# Design review: a nanobody against a Kitasatospora OmpR/PhoB-type domain-containing protein

Target sequence: MDRKEPVEQPQGPLTAFGGRLALDPDARTATVDGRAVPLTYQDVRGLRTLIELGEGLHDARDVLLYGWGAWTDPRELRYPMAVLRAKLGEPWWIVRDGDRYGLRPPGPPPSGRLPS

Starting nanobody: QVQLQESGGGLVQAGGSLRLSCAASGRTFSINVMGWFRQAPGKEREFVATIHLIYGSTYYTDSVKGRFTISRDNAKNTVYLQMNSLKPDDTAVYYCAALAKESTPDGNPYLKIYWGQGTQVTVSS

Structure prediction before any mutation:
Amino acid sequence: MDRKEPVEQPQGPLTAFGGRLALDPDARTATVDGRAVPLTYQDVRGLRTLIELGEGLHDARDVLLYGWGAWTDPRELRYPMAVLRAKLGEPWWIVRDGDRYGLRPPGPPPSGRLPS
Amino acid sequence: QVQLQESGGGLVQAGGSLRLSCAASGRTFSINVMGWFRQAPGKEREFVATIHLIYGSTYYTDSVKGRFTISRDNAKNTVYLQMNSLKPDDTAVYYCAALAKESTPDGNPYLKIYWGQGTQVTVSS
Repeated sequence: MDRKEPVEQPQGPLTAFGGRLALDPDARTATVDGRAVPLTYQDVRGLRTLIELGEGLHDARDVLLYGWGAWTDPRELRYPMAVLRAKLGEPWWIVRDGDRYGLRPPGPPPSGRLPS
Repeated sequence: QVQLQESGGGLVQAGGSLRLSCAASGRTFSINVMGWFRQAPGKEREFVATIHLIYGSTYYTDSVKGRFTISRDNAKNTVYLQMNSLKPDDTAVYYCAALAKESTPDGNPYLKIYWGQGTQVTVSS
């Protein structure tokens, strides 16, 4: 059996939003608009899940089940998402609407409008 | 597109043990999580245990912690539920479940849960 086995998932780097967001699960590091962000094991699972579920908002039950295998109260996603959101850059990469969560890049990438 | 077949159910006395098996077939490459649910007479289907097929992490409902163990054999696309110290309250039809990520025709991902047919577990006092 080779890499087509259904129990093996791709473990390599993932990207989203034209590369503005990248995740290296083995290094447990995200890159956010060129800035490296160290992640815990739980942060990697959360970010990978949101990237793999795709754009838009996702039910917290789906996020918990897909990312952790957890069949539990959807409110248990609040803390992991709050931690991840803070690490990626407040307040705009992780969006929440009730019990739904998703990734959304803040507007256009930062320009050279800062003193340069 | 995924079929699940449970086995190992039966009648056992309280305090006894059973091991349930669930073999997945079909398009199993898309399955991330497998687990067990149960439905007792007159009750709604309830969560029992899950295992994440990539990370190996497990989750259990409170009433079975310390008594039930979920495990996997990835080469056989099979998960097991070892049930020890069985109680009459464990009597139920046990259903295997598999969580798969699939795509719409437009290429948008979504999650789908596949269910087995169920296997009866009866624990006599």

The site on this Kitasatospora protein combines charged helical residues (Arg45, Arg48, Glu52, Asp62), a hydrophobic helical patch (Leu53, Leu65, Tyr66) and a loop carrying Gly69, Ala70 and Trp71. The binder's CDR1 and CDR3 cover the patch, CDR2 reaches the arginines and hydrogen-bonds to the target backbone, and framework residues Phe37 and Phe47 rest against Trp71.

Residues are numbered sequentially along each chain, not by an antibody scheme. All structures and binding outcomes here are predicted, not measured.

## Step 1: E102L

E102L is a predicted gain for binding over the starting design. Neither glutamate nor leucine at this CDR3 position holds a contact with the target. Elsewhere, binder Lys101 now packs against target Glu52, while binder Ile113 eases off target Trp71, so the benefit may be indirect. This variant becomes the current lead.

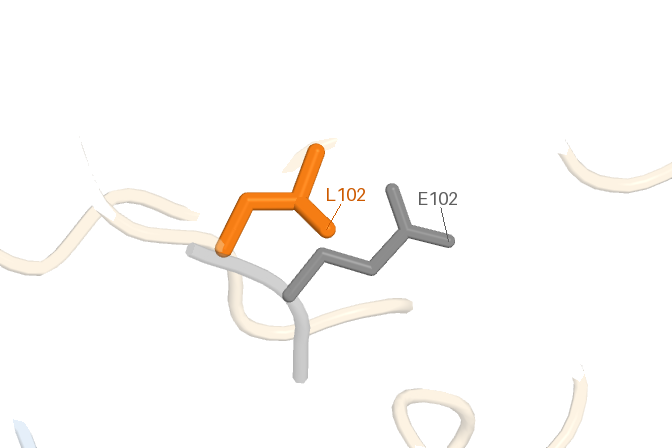
E102L has no target residue near enough to draw; close-ups show the old side chain in gray, the new in orange and any target residues in blue. Each close-up shows one of several predicted models, with close polar atoms joined by dashes; the discussion ignores those that don't recur across predictions.

## Step 2: L99R/P109K

With L99R/P109K, the binder is predicted to underperform the current lead by a wide margin. In the lead's CDR3, Leu99 lies against target Leu65 and Tyr66, and Pro109 against target Leu53. The variant cannot be placed reliably. Positive charges probably suit this hydrophobic patch poorly, though neither mutation can be blamed individually.

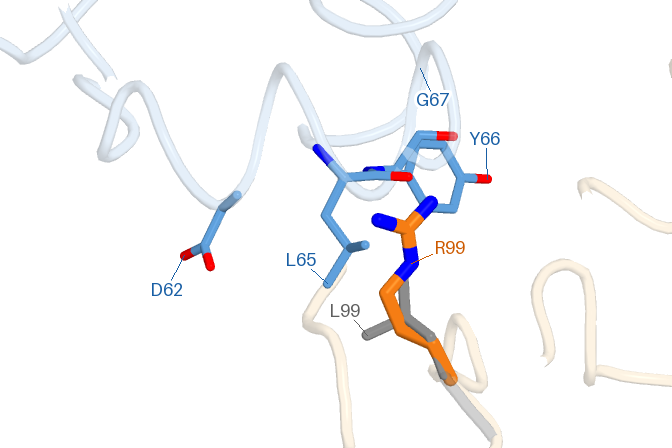
L99R, overlaid on the earlier design's pose, with target Asp62, Leu65, Tyr66 and Gly67.

## Step 3: K101R

The K101R variant is expected to bind about as tightly as the current lead. Arginine keeps this CDR3 lysine's packing against target Glu52 and Tyr66, and adds hydrogen bonds to Tyr66 and the Glu52 backbone. These bring no evident benefit, and lysine stays.

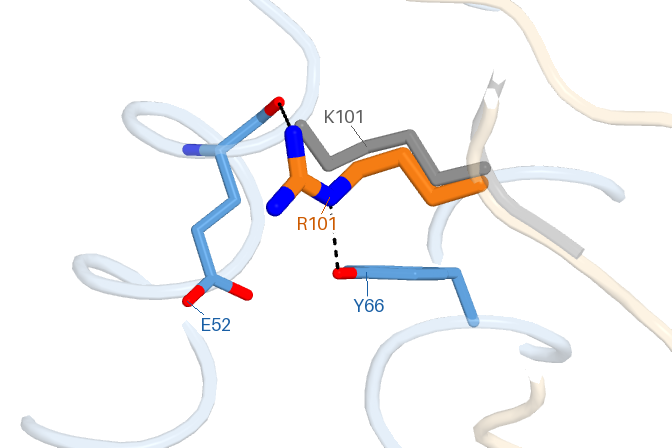
K101R beside target Glu52 and Tyr66.

## Step 4: L111I

For L111I, predicted binding deteriorates sharply relative to the current lead. Both isomers at this CDR3 position contact target Leu53, Asp62 and Tyr66, and the only loss is between binder Ile54 and target Gln9. The contacts do not explain so large a drop, although branching nearer the backbone may fit badly here.

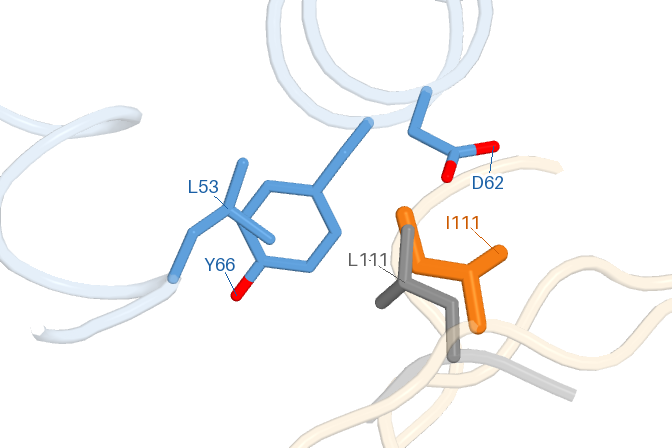
L111I against target Leu53, Asp62 and Tyr66.

## Step 5: Y55L/K101H

The modeled complex suggests that Y55L/K101H loosens binding versus the current lead. Leu55 in CDR2 still packs against target Arg45, while His101 in CDR3 keeps its packing with target Glu52 and Tyr66 and adds hydrogen bonds to both. The binder shifts, however: Ile54 leaves target Gln9, and Ser57 loses its hydrogen bond to target Arg45. Either mutation, or both, could be responsible.

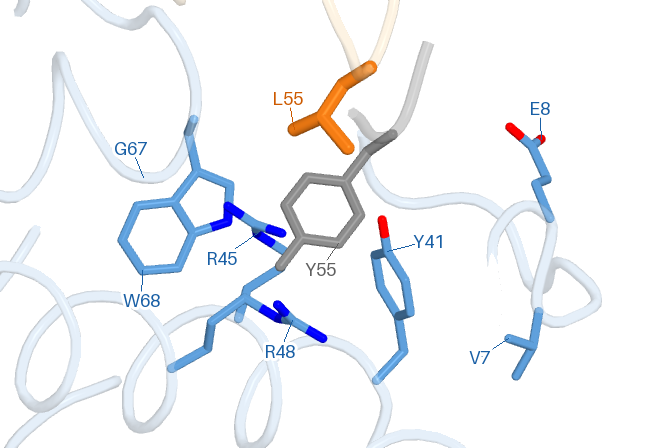
Y55L among target residues including Tyr41, Arg45 and Arg48.

## Step 6: G56V

G56V is predicted to be roughly binding-neutral. Gly56 in CDR2 has no stable partner, and valine only grazes target Val7. Binder Tyr55 gains target Tyr41 as binder Ile54 loses target Gln9. There appears to be room for a side chain but little reward, and the current lead keeps glycine.

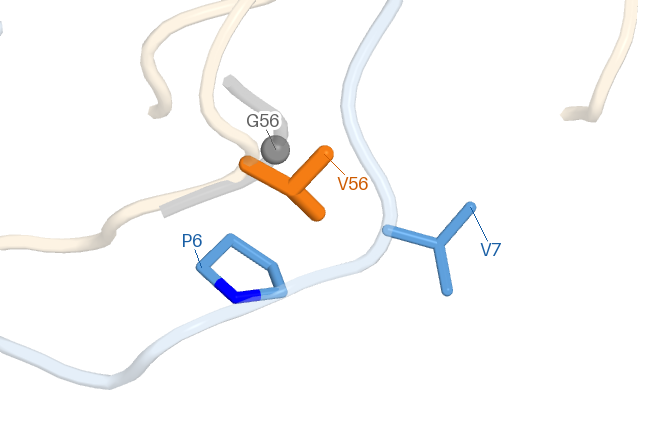
G56V near target Pro6 and Val7.

## Step 7: L111N

With L111N, the binder is expected to fall far short of the current lead. Leucine fits against target Leu53, Asp62 and Tyr66, whereas the asparagine variant has no dependable binding geometry. The side chains are similar in size, which suggests that a polar amide cannot replace the hydrophobic surface.

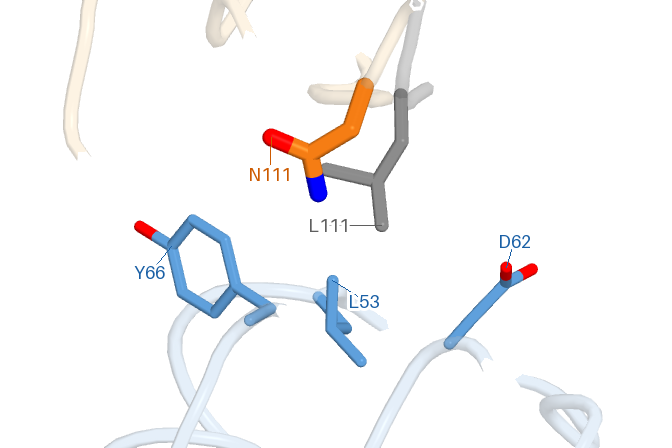
L111N, overlaid on the earlier design's pose, with target Leu53, Asp62 and Tyr66.

## Step 8: Y55G

For Y55G, computed binding deteriorates greatly relative to the current lead. Tyrosine's packing against target Arg45 gives way to a faint contact with target Pro6. The binder also loses Ser57's hydrogen bond to Arg45 and Lys101's packing against target Glu52. The cause could be the missing side chain or the flexibility that glycine gives CDR2.

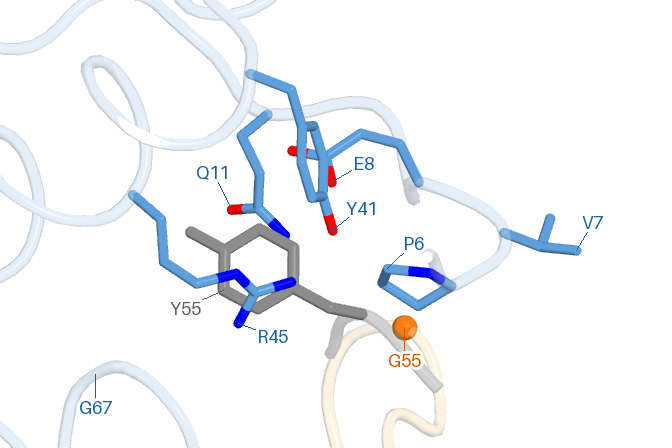
Y55G among target residues including Pro6, Tyr41 and Arg45.

## Step 9: N108R/I113M

The modeled complex suggests that N108R/I113M tightens binding versus the current lead. Both mutations lie in CDR3. Position 108 has no lasting target contact before or after, and Met113 brushes target Leu65 and Trp71 as isoleucine does. In CDR2, Tyr55 gains packing with target Tyr41, and Ser57 a hydrogen bond to the target Trp68 backbone. The local contacts do not explain the gain, and neither mutation can take sole credit. Both are carried forward.

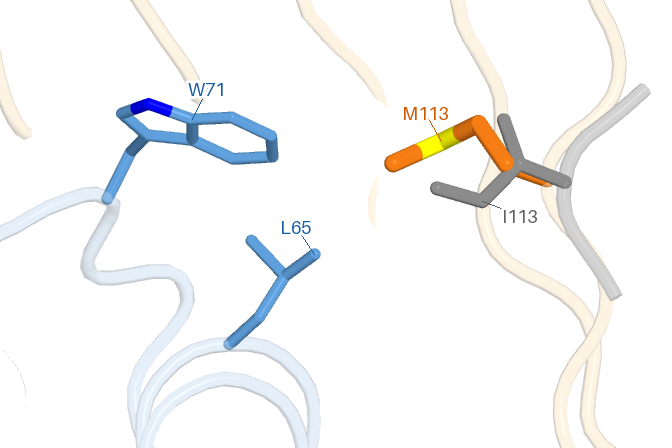
I113M near target Leu65 and Trp71.

## Step 10: K101R

K101R, made on the updated lead, is essentially binding-neutral in prediction. Arginine again adds hydrogen bonds to target Tyr66 and the Glu52 backbone, while the CDR2 contacts gained in step 9 disappear. These changes may cancel, or may each matter little. Lysine is retained.

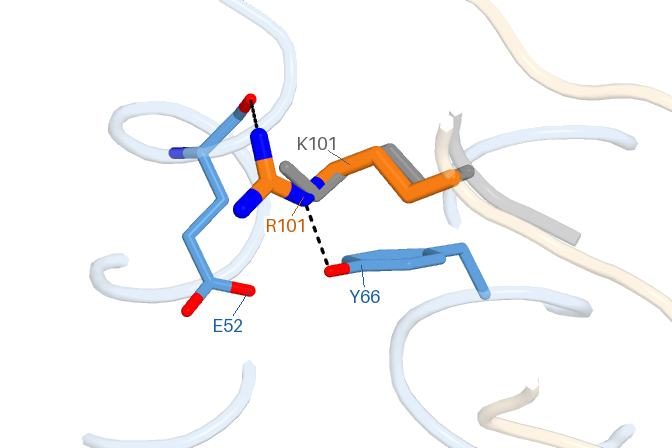
K101R with target Glu52 and Tyr66.

## Step 11: Y59F

With Y59F, the binder is predicted to perform much like the current lead. Either ring at this CDR2 position lies along target Trp68, Gly69 and Ala70, so the hydroxyl appears dispensable. The lead keeps tyrosine.

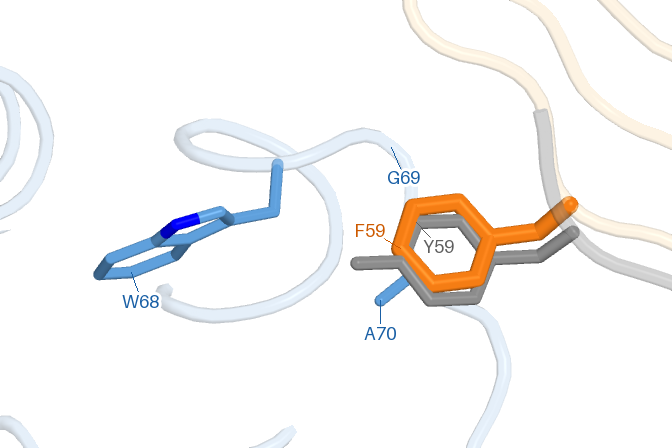
Y59F along target Trp68, Gly69 and Ala70.

## Step 12: H52N

The H52N variant is expected to bind less tightly than the current lead. His52 in CDR2 hydrogen-bonds to the target Tyr66 backbone and leans on target Trp68. Asparagine bonds to the target Gly67 backbone instead and gives up that packing. The lost ring probably matters, and a new hydrogen bond from binder Lys101 to the target Glu52 backbone does not compensate.

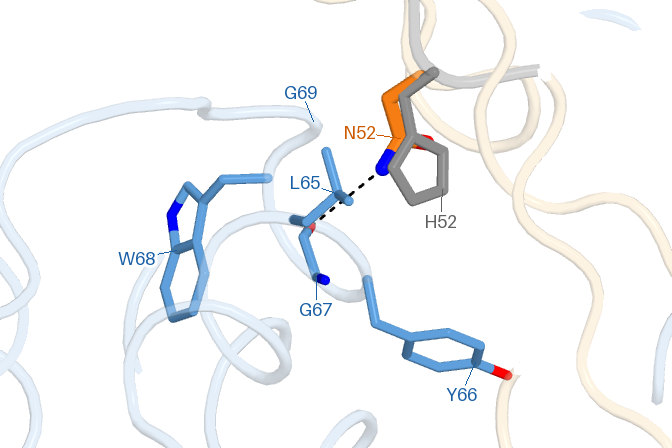
H52N beside target Leu65 through Gly69.

## Step 13: K101P

For K101P, predicted binding falls steeply relative to the current lead. Proline still meets target Tyr66 but no longer reaches target Glu52. It also removes a positive charge near that glutamate and constrains the CDR3 backbone, either of which could contribute.

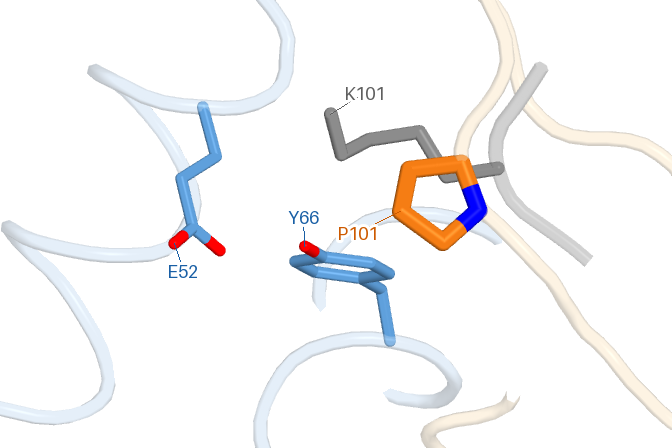
K101P with target Glu52 and Tyr66.

## Step 14: Y55A

The modeled complex suggests that Y55A leaves binding about level with the current lead. Alanine only skims target Tyr41 and Arg45, where tyrosine packs, and binder His52 gains contact with target Gly69. The ring thus seems unnecessary, pointing to flexibility as glycine's problem in step 8, although that step uses an earlier lead. Tyrosine stays.

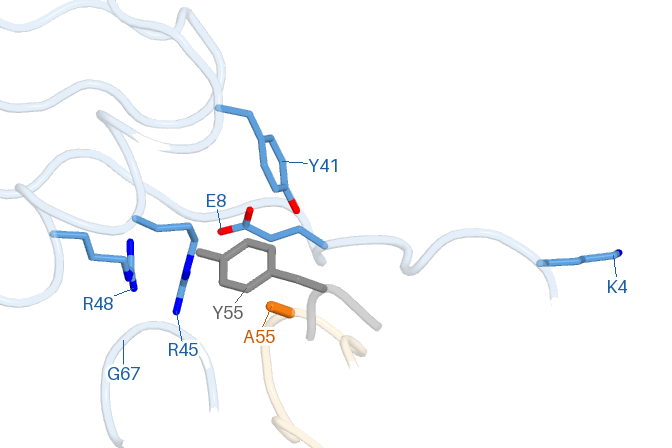
Y55A among target residues including Tyr41, Arg45 and Arg48.

## Step 15: H52N/K101P

H52N/K101P is a large predicted loss for binding against the current lead. In the lead, His52 engages target Tyr66 and Trp68, and Lys101 engages target Glu52 and Tyr66. The variant's placement is too uncertain to assign contacts. Each mutation is unfavorable alone, and together they plausibly unsettle both loops around Tyr66.

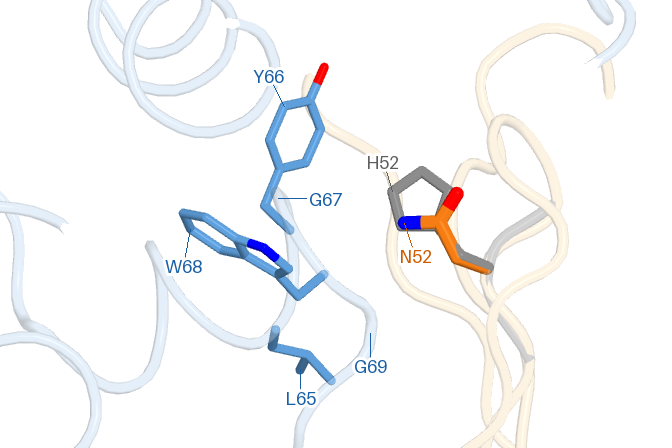
H52N, overlaid on the earlier design's pose, with target Leu65 through Gly69.

## Step 16: I54R

With I54R, the binder is predicted to outperform the current lead. Ile54 in CDR2 makes only glancing contact with target Val7 and Glu8. Arginine forms a salt bridge with target Glu52 and packs alongside target Arg48. These interactions apparently outweigh both the nearby like charge of Arg48 and the loss of binder Ser57's bond to the target Trp68 backbone. I54R joins the lead.

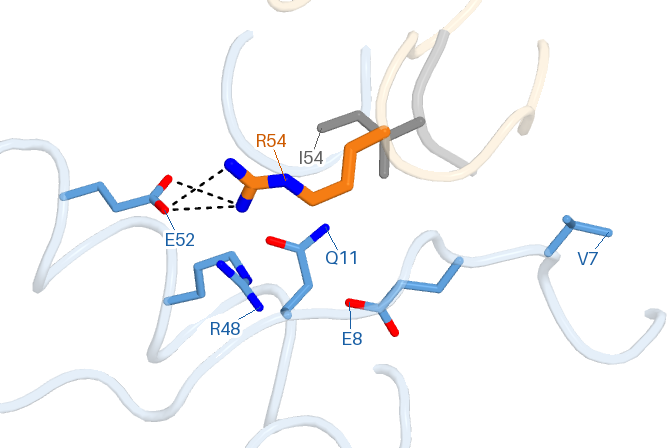
I54R with target Val7, Glu8, Gln11, Arg48 and Glu52.

## Step 17: N32Q

The N32Q variant is expected to bind about as tightly as the current lead. Both amides at this CDR1 position rest on target Tyr66, and the extra methylene finds no new partner. Asparagine is kept.

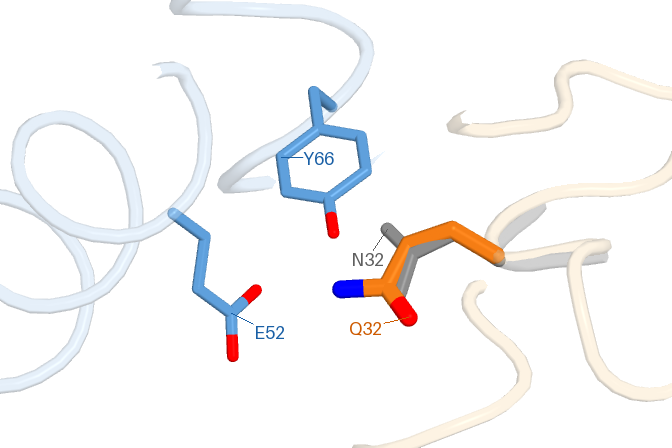
N32Q near target Glu52 and Tyr66.

## Step 18: S57W

For S57W, predicted binding deteriorates severely relative to the current lead. Ser57 in CDR2 hydrogen-bonds to target Arg45. Tryptophan trades that bond for packing against target Lys4, Pro6 and Arg45, and binder Arg54 loses its packing with target Arg48. Bulk seems a poor substitute for a small polar contact here, and serine stays.

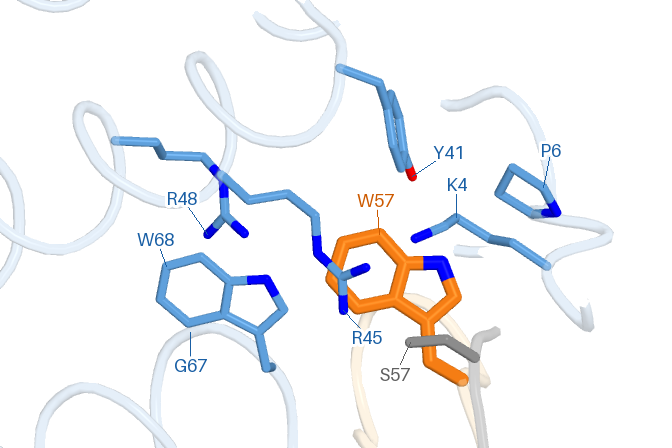
S57W among target residues including Lys4, Pro6, Arg45 and Arg48.

## The resulting design: I54R/E102L/N108R/I113M

Best design overall: QVQLQESGGGLVQAGGSLRLSCAASGRTFSINVMGWFRQAPGKEREFVATIHLRYGSTYYTDSVKGRFTISRDNAKNTVYLQMNSLKPDDTAVYYCAALAKLSTPDGRPYLKMYWGQGTQVTVSS

This nanobody carries the mutations from steps 1, 9 and 16. It is predicted to bind far better than the starting design, and its interface is modeled with confidence.

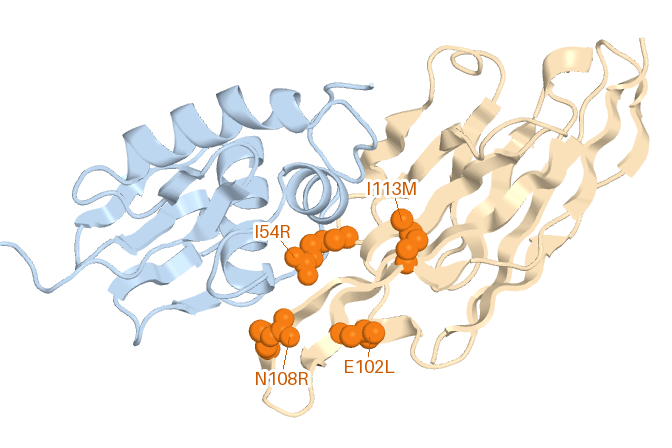
The whole complex, with the target in pale blue, the binder in pale orange and the I54R/E102L/N108R/I113M side chains as orange spheres.

## What this target wants from a binder

The predictions favor a hydrophobic CDR3 face, made of Leu99, Pro109 and Leu111, over target Leu53, Leu65 and Tyr66. Position 111 is especially selective, with even isoleucine faring badly. Binder position 101 suits a long, basic side chain, lysine or arginine, that reaches target Glu52 and Tyr66.

In CDR2, they favor His52 against target Tyr66 and Trp68, Arg54 paired with target Glu52, and a small, polar Ser57 bonded to target Arg45. Binder Leu102 and the Arg108/Met113 pair are also favored, though their own contacts do not show why. Alanine at 55, valine at 56, phenylalanine at 59 and glutamine at 32 are each tolerated. Binder Val33, Phe37, Phe47 and Thr50 contact the target's Gly69 to Trp71 loop, but their preferences are untested.

The predictions argue against charged or polar replacements on the hydrophobic CDR3 face, and against asparagine at binder position 52, glycine at 55, tryptophan at 57 and proline at 101.